# Substitutions in a minibinder against an XRE family transcriptional regulator

The site on this XRE family transcriptional regulator posed a mixed chemical problem: a small hydrophobic patch on a helix, surrounded by flexible arginines and lysines, with a glutamate to one side. A 94-residue minibinder had to accommodate all of them.

Target sequence: MENVQLASRIRAFRKLKGLTQQELAAGTGISLAILGTIERGNRKVSEQELERIASVLNISVEEMQGK

Starting binder: PSPRIARALRDLVRLLRRAGFSPEETRNTARVLRRMDRVYRRYVLGEEVEPEEEDEEDPGDTVMAFIVLVEYVGSRLPPSMRREFLNIIRRAFQ

A model of the two together, with the target as the first chain:
Amino acid sequence: MENVQLASRIRAFRKLKGLTQQELAAGTGISLAILGTIERGNRKVSEQELERIASVLNISVEEMQGK
Amino acid sequence: PSPRIARALRDLVRLLRRAGFSPEETRNTARVLRRMDRVYRRYVLGEEVEPEEEDEEDPGDTVMAFIVLVEYVGSRLPPSMRREFLNIIRRAFQ
């Protein structure tokens, strides 16, 4: 449940910032395939991956997590 | 869009411009609100709503985008503008 909610938030913030999955993948260094799996909630996002995603989206990890 | 959401969109665009949000942020925010209105009309009000290209495949994705939009915009507004923002949102889905 937390993983699915976090996945949905990542996708939502990416779209709010106007980025494609390809652009976010390029900025984070996470492969497009893995990023797609993360956004669908089919893979736990690591702390390091989350930090990279939040950095590219210019938001805090706490905001990404809804804290 | 319904007359209710059309007014909300105008008020929202004006507020975001006053608050210094970029044109891109403003357009993206408006898009999310339009999508949320369509989900609300279809799934809460039971209206027959024609699908649009911009619609998310899963309405849950639209609901999450709306939640994220409110959090993101609200946290970046001074208190008086945040109250104004939340009133716009509340009236849109009243």

All structures and outcomes here were computed, and none was measured experimentally. Residues belong to the binder unless marked as the target's.

## Round 1: V39L and T62L

Modeling suggested that, upon V39L and T62L, the binder retained its affinity. Neither position 39 in helix 2 nor position 62 in helix 3 made steady target contact, before or after. The starting design remained the running best.

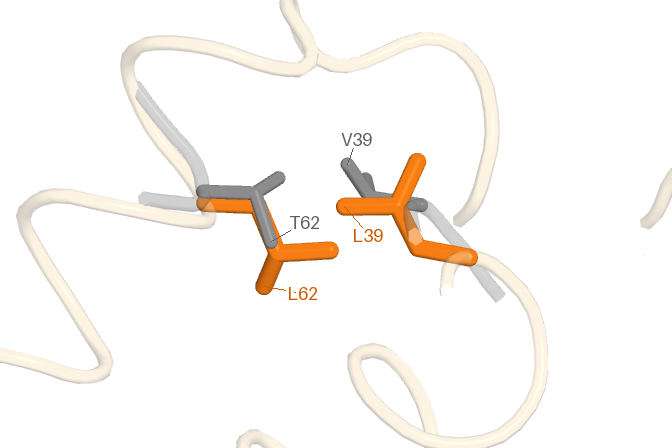
V39L and T62L, with old side chains gray and new ones orange; target residues, otherwise blue, are too distant to appear. In every panel, a dashed line is a polar contact in that particular model; only those that persist from model to model count as bonds in the text.

## Round 2: D61E and S75R

The predicted affinity conferred by D61E and S75R exceeded that of the running best. In helix 3, D61 had formed a salt bridge with target R11, and the longer glutamate reached target K15 too. S75 had only grazed target E63, whereas arginine lay against it, paired with its charge and hydrogen-bonded to the backbone of target K67. Either substitution could explain the gain, and both were carried forward.

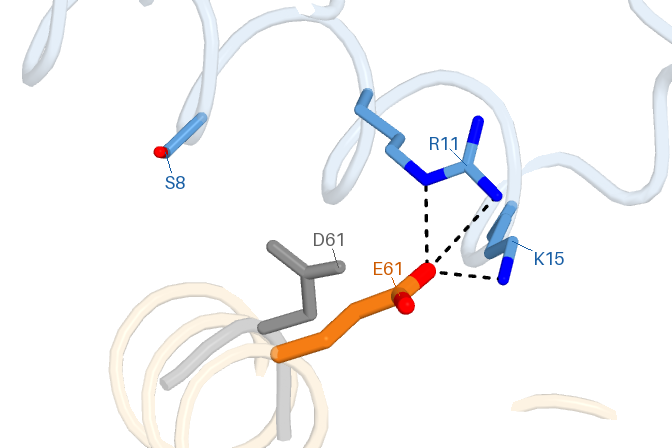
D61E beside target S8, R11 and K15.

## Round 3: E24K and Y72E

E24K with Y72E made for a far worse binder in the prediction. Y72, in helix 3, had covered target F13, L16, K17 and I59 and hydrogen-bonded to that lysine. Glutamate kept contact with target L16 and paired with target K17, but brought negative charge near target E63. Losing the ring probably outweighed the new hydrogen bond from K24, in helix 2, to the backbone of target G18. Neither was kept.

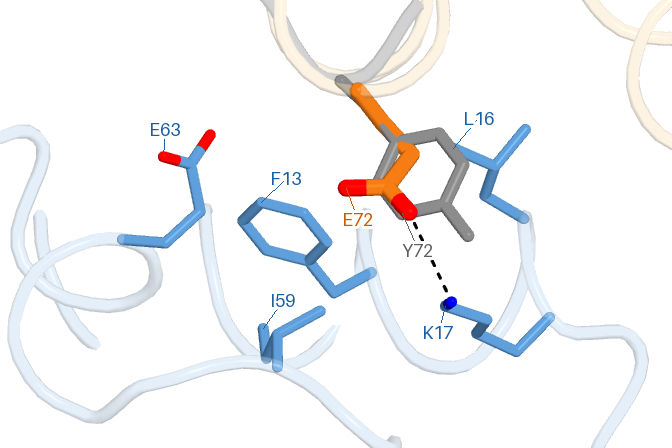
Y72E among target F13, L16, K17, I59 and E63.

## Round 4: Y72F and R75K

The variant with Y72F and R75K showed reduced predicted binding and was dropped. Phenylalanine still covered target F13, L16 and K17, but lacked the hydroxyl's hydrogen bond and the contact with target I59. Lysine merely brushed target E63, losing arginine's salt bridge and backbone hydrogen bond. Both conservative substitutions thus removed polar contacts, and their costs could not be separated.

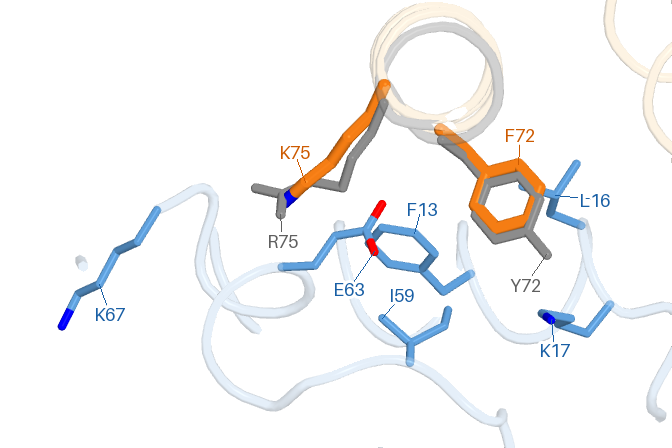
Y72F and R75K with target F13, L16, K17, I59, E63 and K67.

## Round 5: L69S and E71D

Carrying L69S and E71D in helix 3, the binder was predicted to bind like the running best, which stayed in place. Serine, like leucine, hardly reached target L16. The shorter aspartate lost E71's salt bridge with target R9 and sat near the like charge of target E63. V68 gained contact with target R9, so either that compensated or the bridge had contributed little.

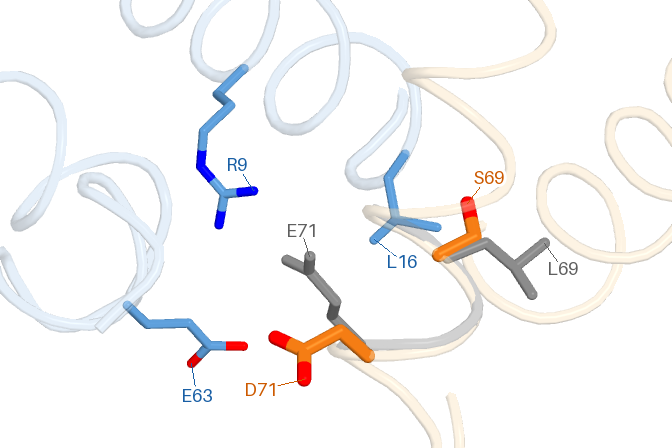
L69S and E71D near target R9, L16 and E63.

## Round 6: E71D and R76E

Modeling suggested that, upon E71D and R76E, the binder lost much of its affinity. D71 behaved as before. Reversing the charge at position 76, in helix 3, removed its salt bridge with target E63, and R75 also stopped packing there. Since E71D had been tolerated in the previous pair, R76E was the likelier cause. Both were discarded.

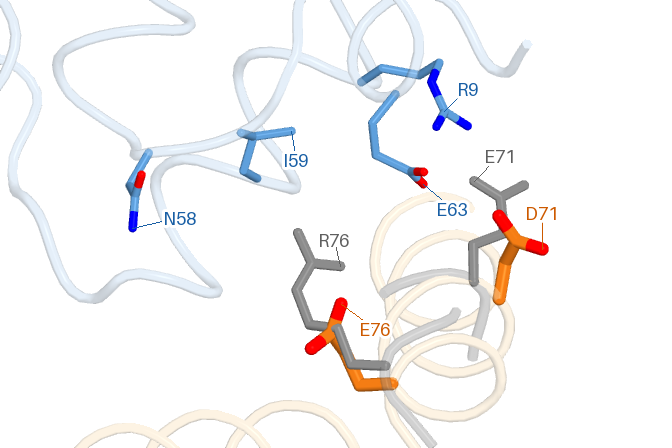
E71D and R76E with target R9, N58, I59 and E63.

## Round 7: R31E and A65D

The computed affinity with R31E and A65D roughly equaled that of the running best, so neither was adopted. In helix 2, glutamate gave up R31's hydrogen bond to the backbone of target K15. In helix 3, A65 had skimmed target A12, while aspartate rested against it and formed a salt bridge with target K15. The loss and gain may have canceled.

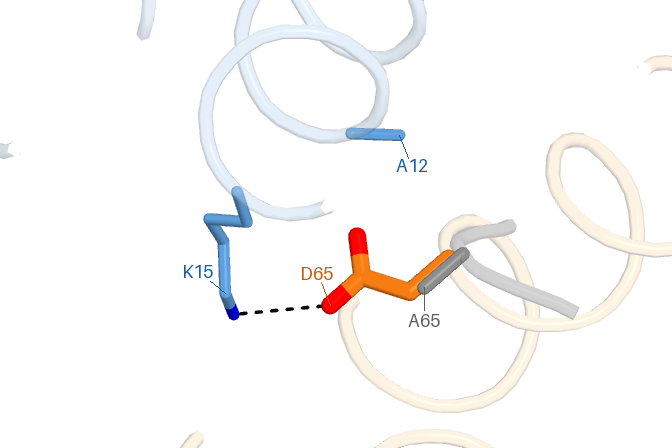
A65D beside target A12 and K15.

## Round 8: L69M

L69M made for a better binder in the model and was carried forward. Leucine had scarcely touched target L16, whereas methionine packed against it, probably because its unbranched, flexible chain reached farther. Elsewhere, V68 gained contact with target R9 and E56 paired with target R11, while E25 lost a salt bridge with target K17.

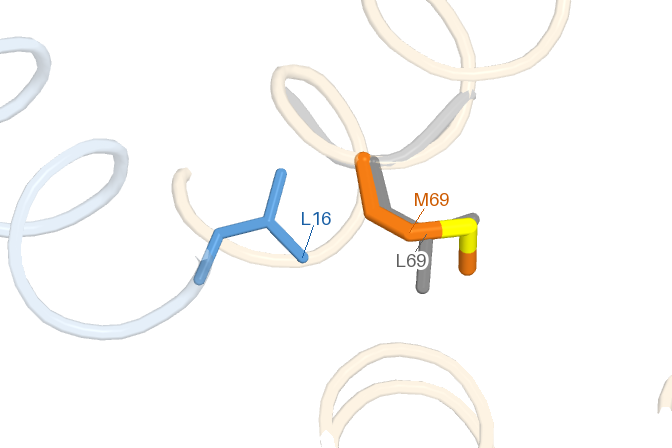
L69M beside target L16.

## Round 9: E56D

The E56D variant showed essentially unchanged predicted binding and was not kept. This loop glutamate had paired with target R11 and K15, and aspartate reached only the lysine. E61 still engaged target R11 and now packed against it, which may have made the lost bridge dispensable.

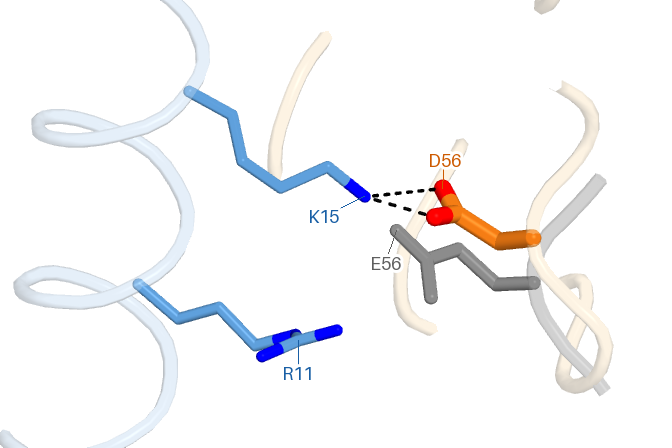
E56D near target R11 and K15.

## Round 10: R76W

Carrying R76W, the binder was predicted to bind far worse than the running best. Tryptophan lost the salt bridge with target E63 and found no steady contact in exchange. This single substitution supported the reading of round 6: the position apparently needed a positive charge, which bulk could not replace. R76 stayed.

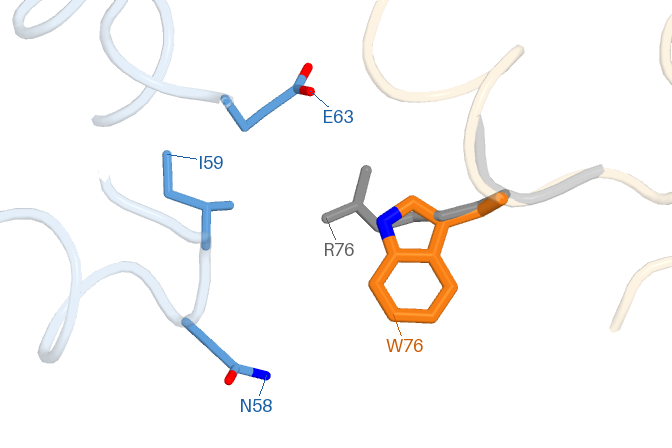
R76W with target N58, I59 and E63.

## Round 11: E25D and E61D

Modeling suggested that, upon E25D and E61D, the binder gained affinity. In helix 2, E25 had no steady partner by then, but aspartate formed a salt bridge with target K17. Nearby, N28 moved its backbone hydrogen bond from target L16 to target K17, and R31 took up the backbone of target L16. Back as aspartate, residue 61 kept its bridge with target R11 and packed against target R11 and K15. Shorter acids may have allowed a closer fit, though neither was tested alone. Both were carried forward.

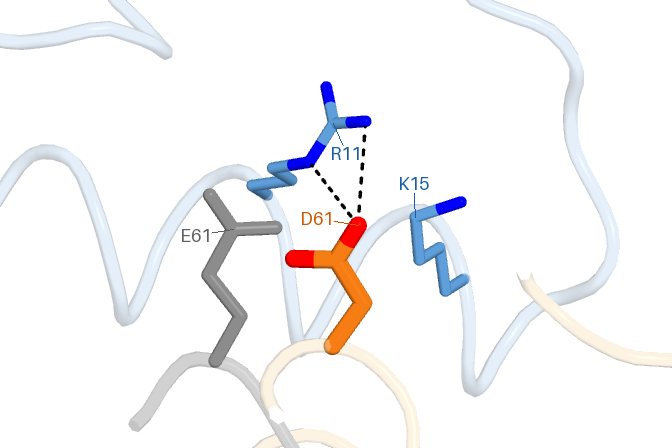
E61D beside target R11 and K15.

## Round 12: G74L

The predicted affinity conferred by G74L about matched that of the running best. Neither residue at this helix 3 position held a target contact, so the added hydrophobic surface apparently went unused. N28 lost its hydrogen bond to the backbone of target K17 without evident cost. Glycine was retained.

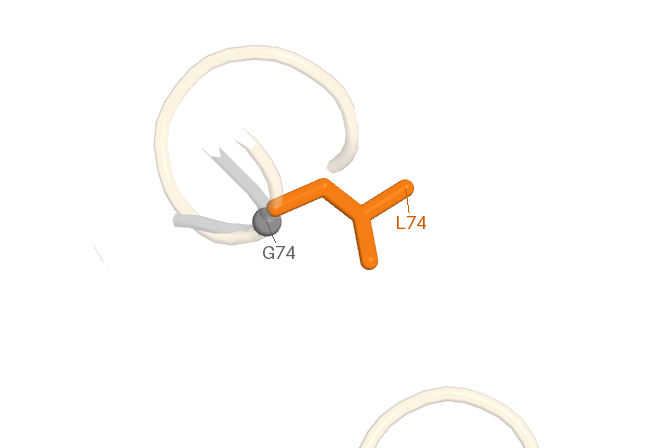
G74L, with no target residue near enough to draw.

## Round 13: E56D

On the updated running best, E56D made for an effectively unchanged binder in the prediction. Both acids lay against target K15 and formed a salt bridge with it, suggesting that the loop could accommodate either length. E56 stayed.

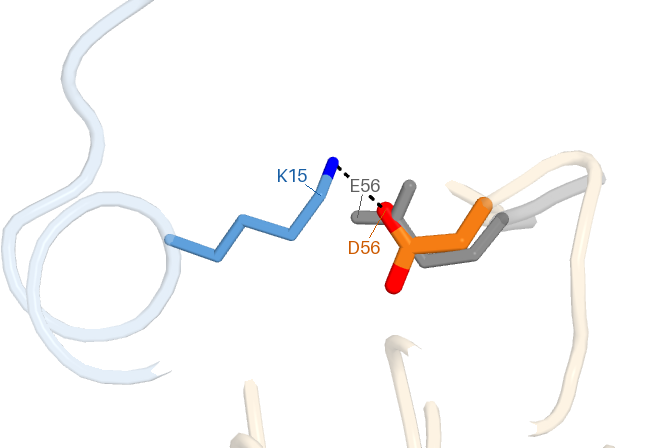
E56D beside target K15.

## Round 14: R31V and Y72R

The variant with R31V and Y72R showed sharply reduced predicted binding and was rejected. Valine could not supply R31's hydrogen bonds to the backbone of target K15 and L16. R72 touched target L16 and I59, paired with target E63 and bonded to the backbone of target N58, but abandoned target F13 and K17. D25 also lost its salt bridge. As in round 3, new polar contacts seemed a poor trade for the ring, although R31V may have shared the blame.

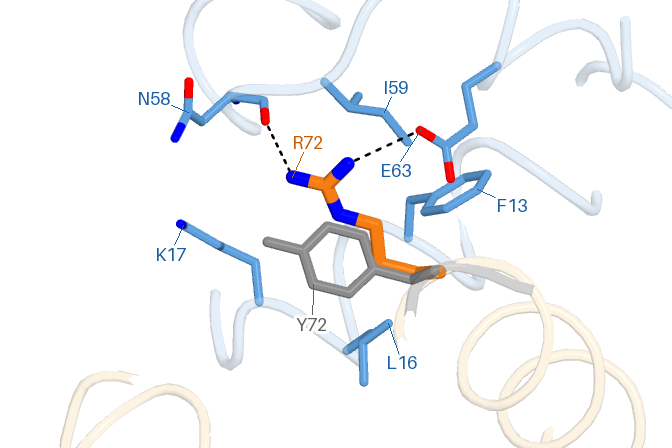
Y72R among target F13, L16, K17, N58, I59 and E63.

## Round 15: N28V

Carrying N28V, the binder was expected to bind far worse than the running best. Valine still touched target L16 but lost asparagine's packing and backbone hydrogen bond at target K17, and R31's bonds to the target backbone vanished too. Since N28's hydrogen bond had disappeared harmlessly in round 12, the wider disruption was the likelier explanation. N28 was retained.

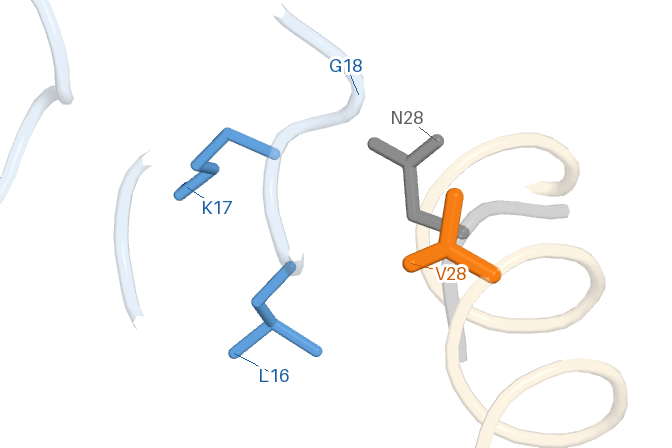
N28V near target L16, K17 and G18.

## Round 16: D61R and M69G

Modeling suggested that, upon D61R and M69G, the binder lost affinity. Arginine put a positive charge beside target R11 where a salt bridge had been, and glycine gave up methionine's packing against target L16. E56 also let go of target K15, although E53 paired with it instead. Repulsion and lost packing were both plausible causes, and neither substitution was kept.

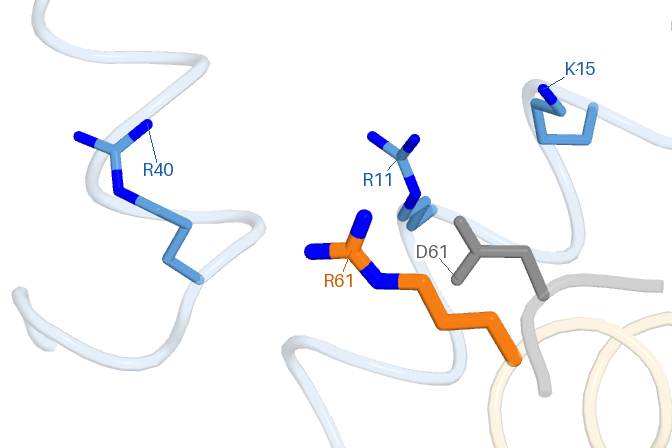
D61R with target R11, K15 and R40.

## Round 17: M64I

The predicted affinity conferred by M64I trailed that of the running best, so methionine stayed. In helix 3, isoleucine packed against target S8 and A12, which M64 had only brushed, but V68 lost contact with target L16. The branched side chain may have nudged the helix away from a more valuable contact.

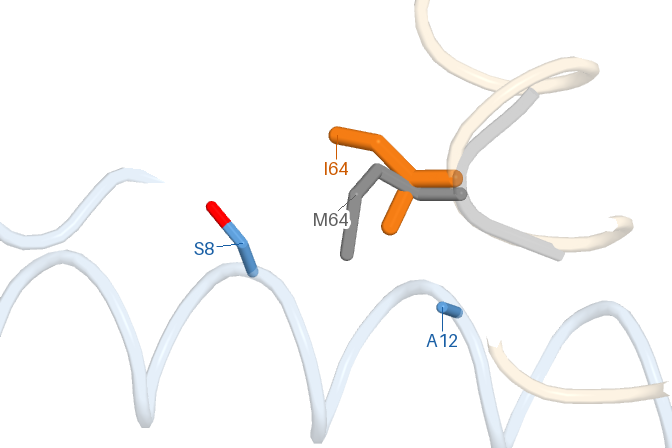
M64I beside target S8 and A12.

## The final design: E25D, L69M and S75R

The overall best was the design from round 11, predicted to bind far better than the start, with a confidently modeled interface. Position 61 had returned to its starting aspartate.

Final binder: PSPRIARALRDLVRLLRRAGFSPEDTRNTARVLRRMDRVYRRYVLGEEVEPEEEDEEDPGDTVMAFIVMVEYVGRRLPPSMRREFLNIIRRAFQ

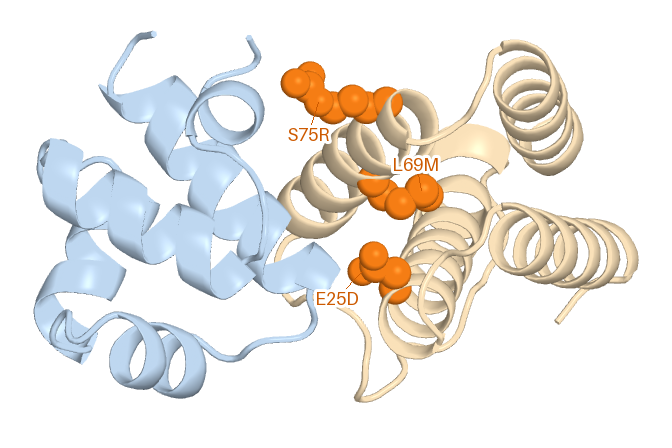
The final complex, with the target pale blue, the binder pale orange and side chains differing from the start as orange spheres.

## What the target wanted

The predictions favored hydrophobic cover over target A12, F13 and L16, supplied by V32, V68, M69 and Y72. Methionine outperformed leucine at 69. At 72, tyrosine combined a ring with a hydrogen bond, and every replacement fared worse, though always alongside another substitution.

Around that patch, they favored N28 and R31 along the target backbone, with N28 the more clearly needed. Acids suited the basic rim: D25 for target K17, D61 for target R11, and either acid at 56 for target K15. E71's pairing with target R9 appeared less important. Arginines at 75 and 76 suited target E63.

The predictions argued against removing the positive charge at 76 or placing valine at 28 or isoleucine at 64, and less directly against a positive charge at 61. Adding leucines away from the interface brought no predicted benefit.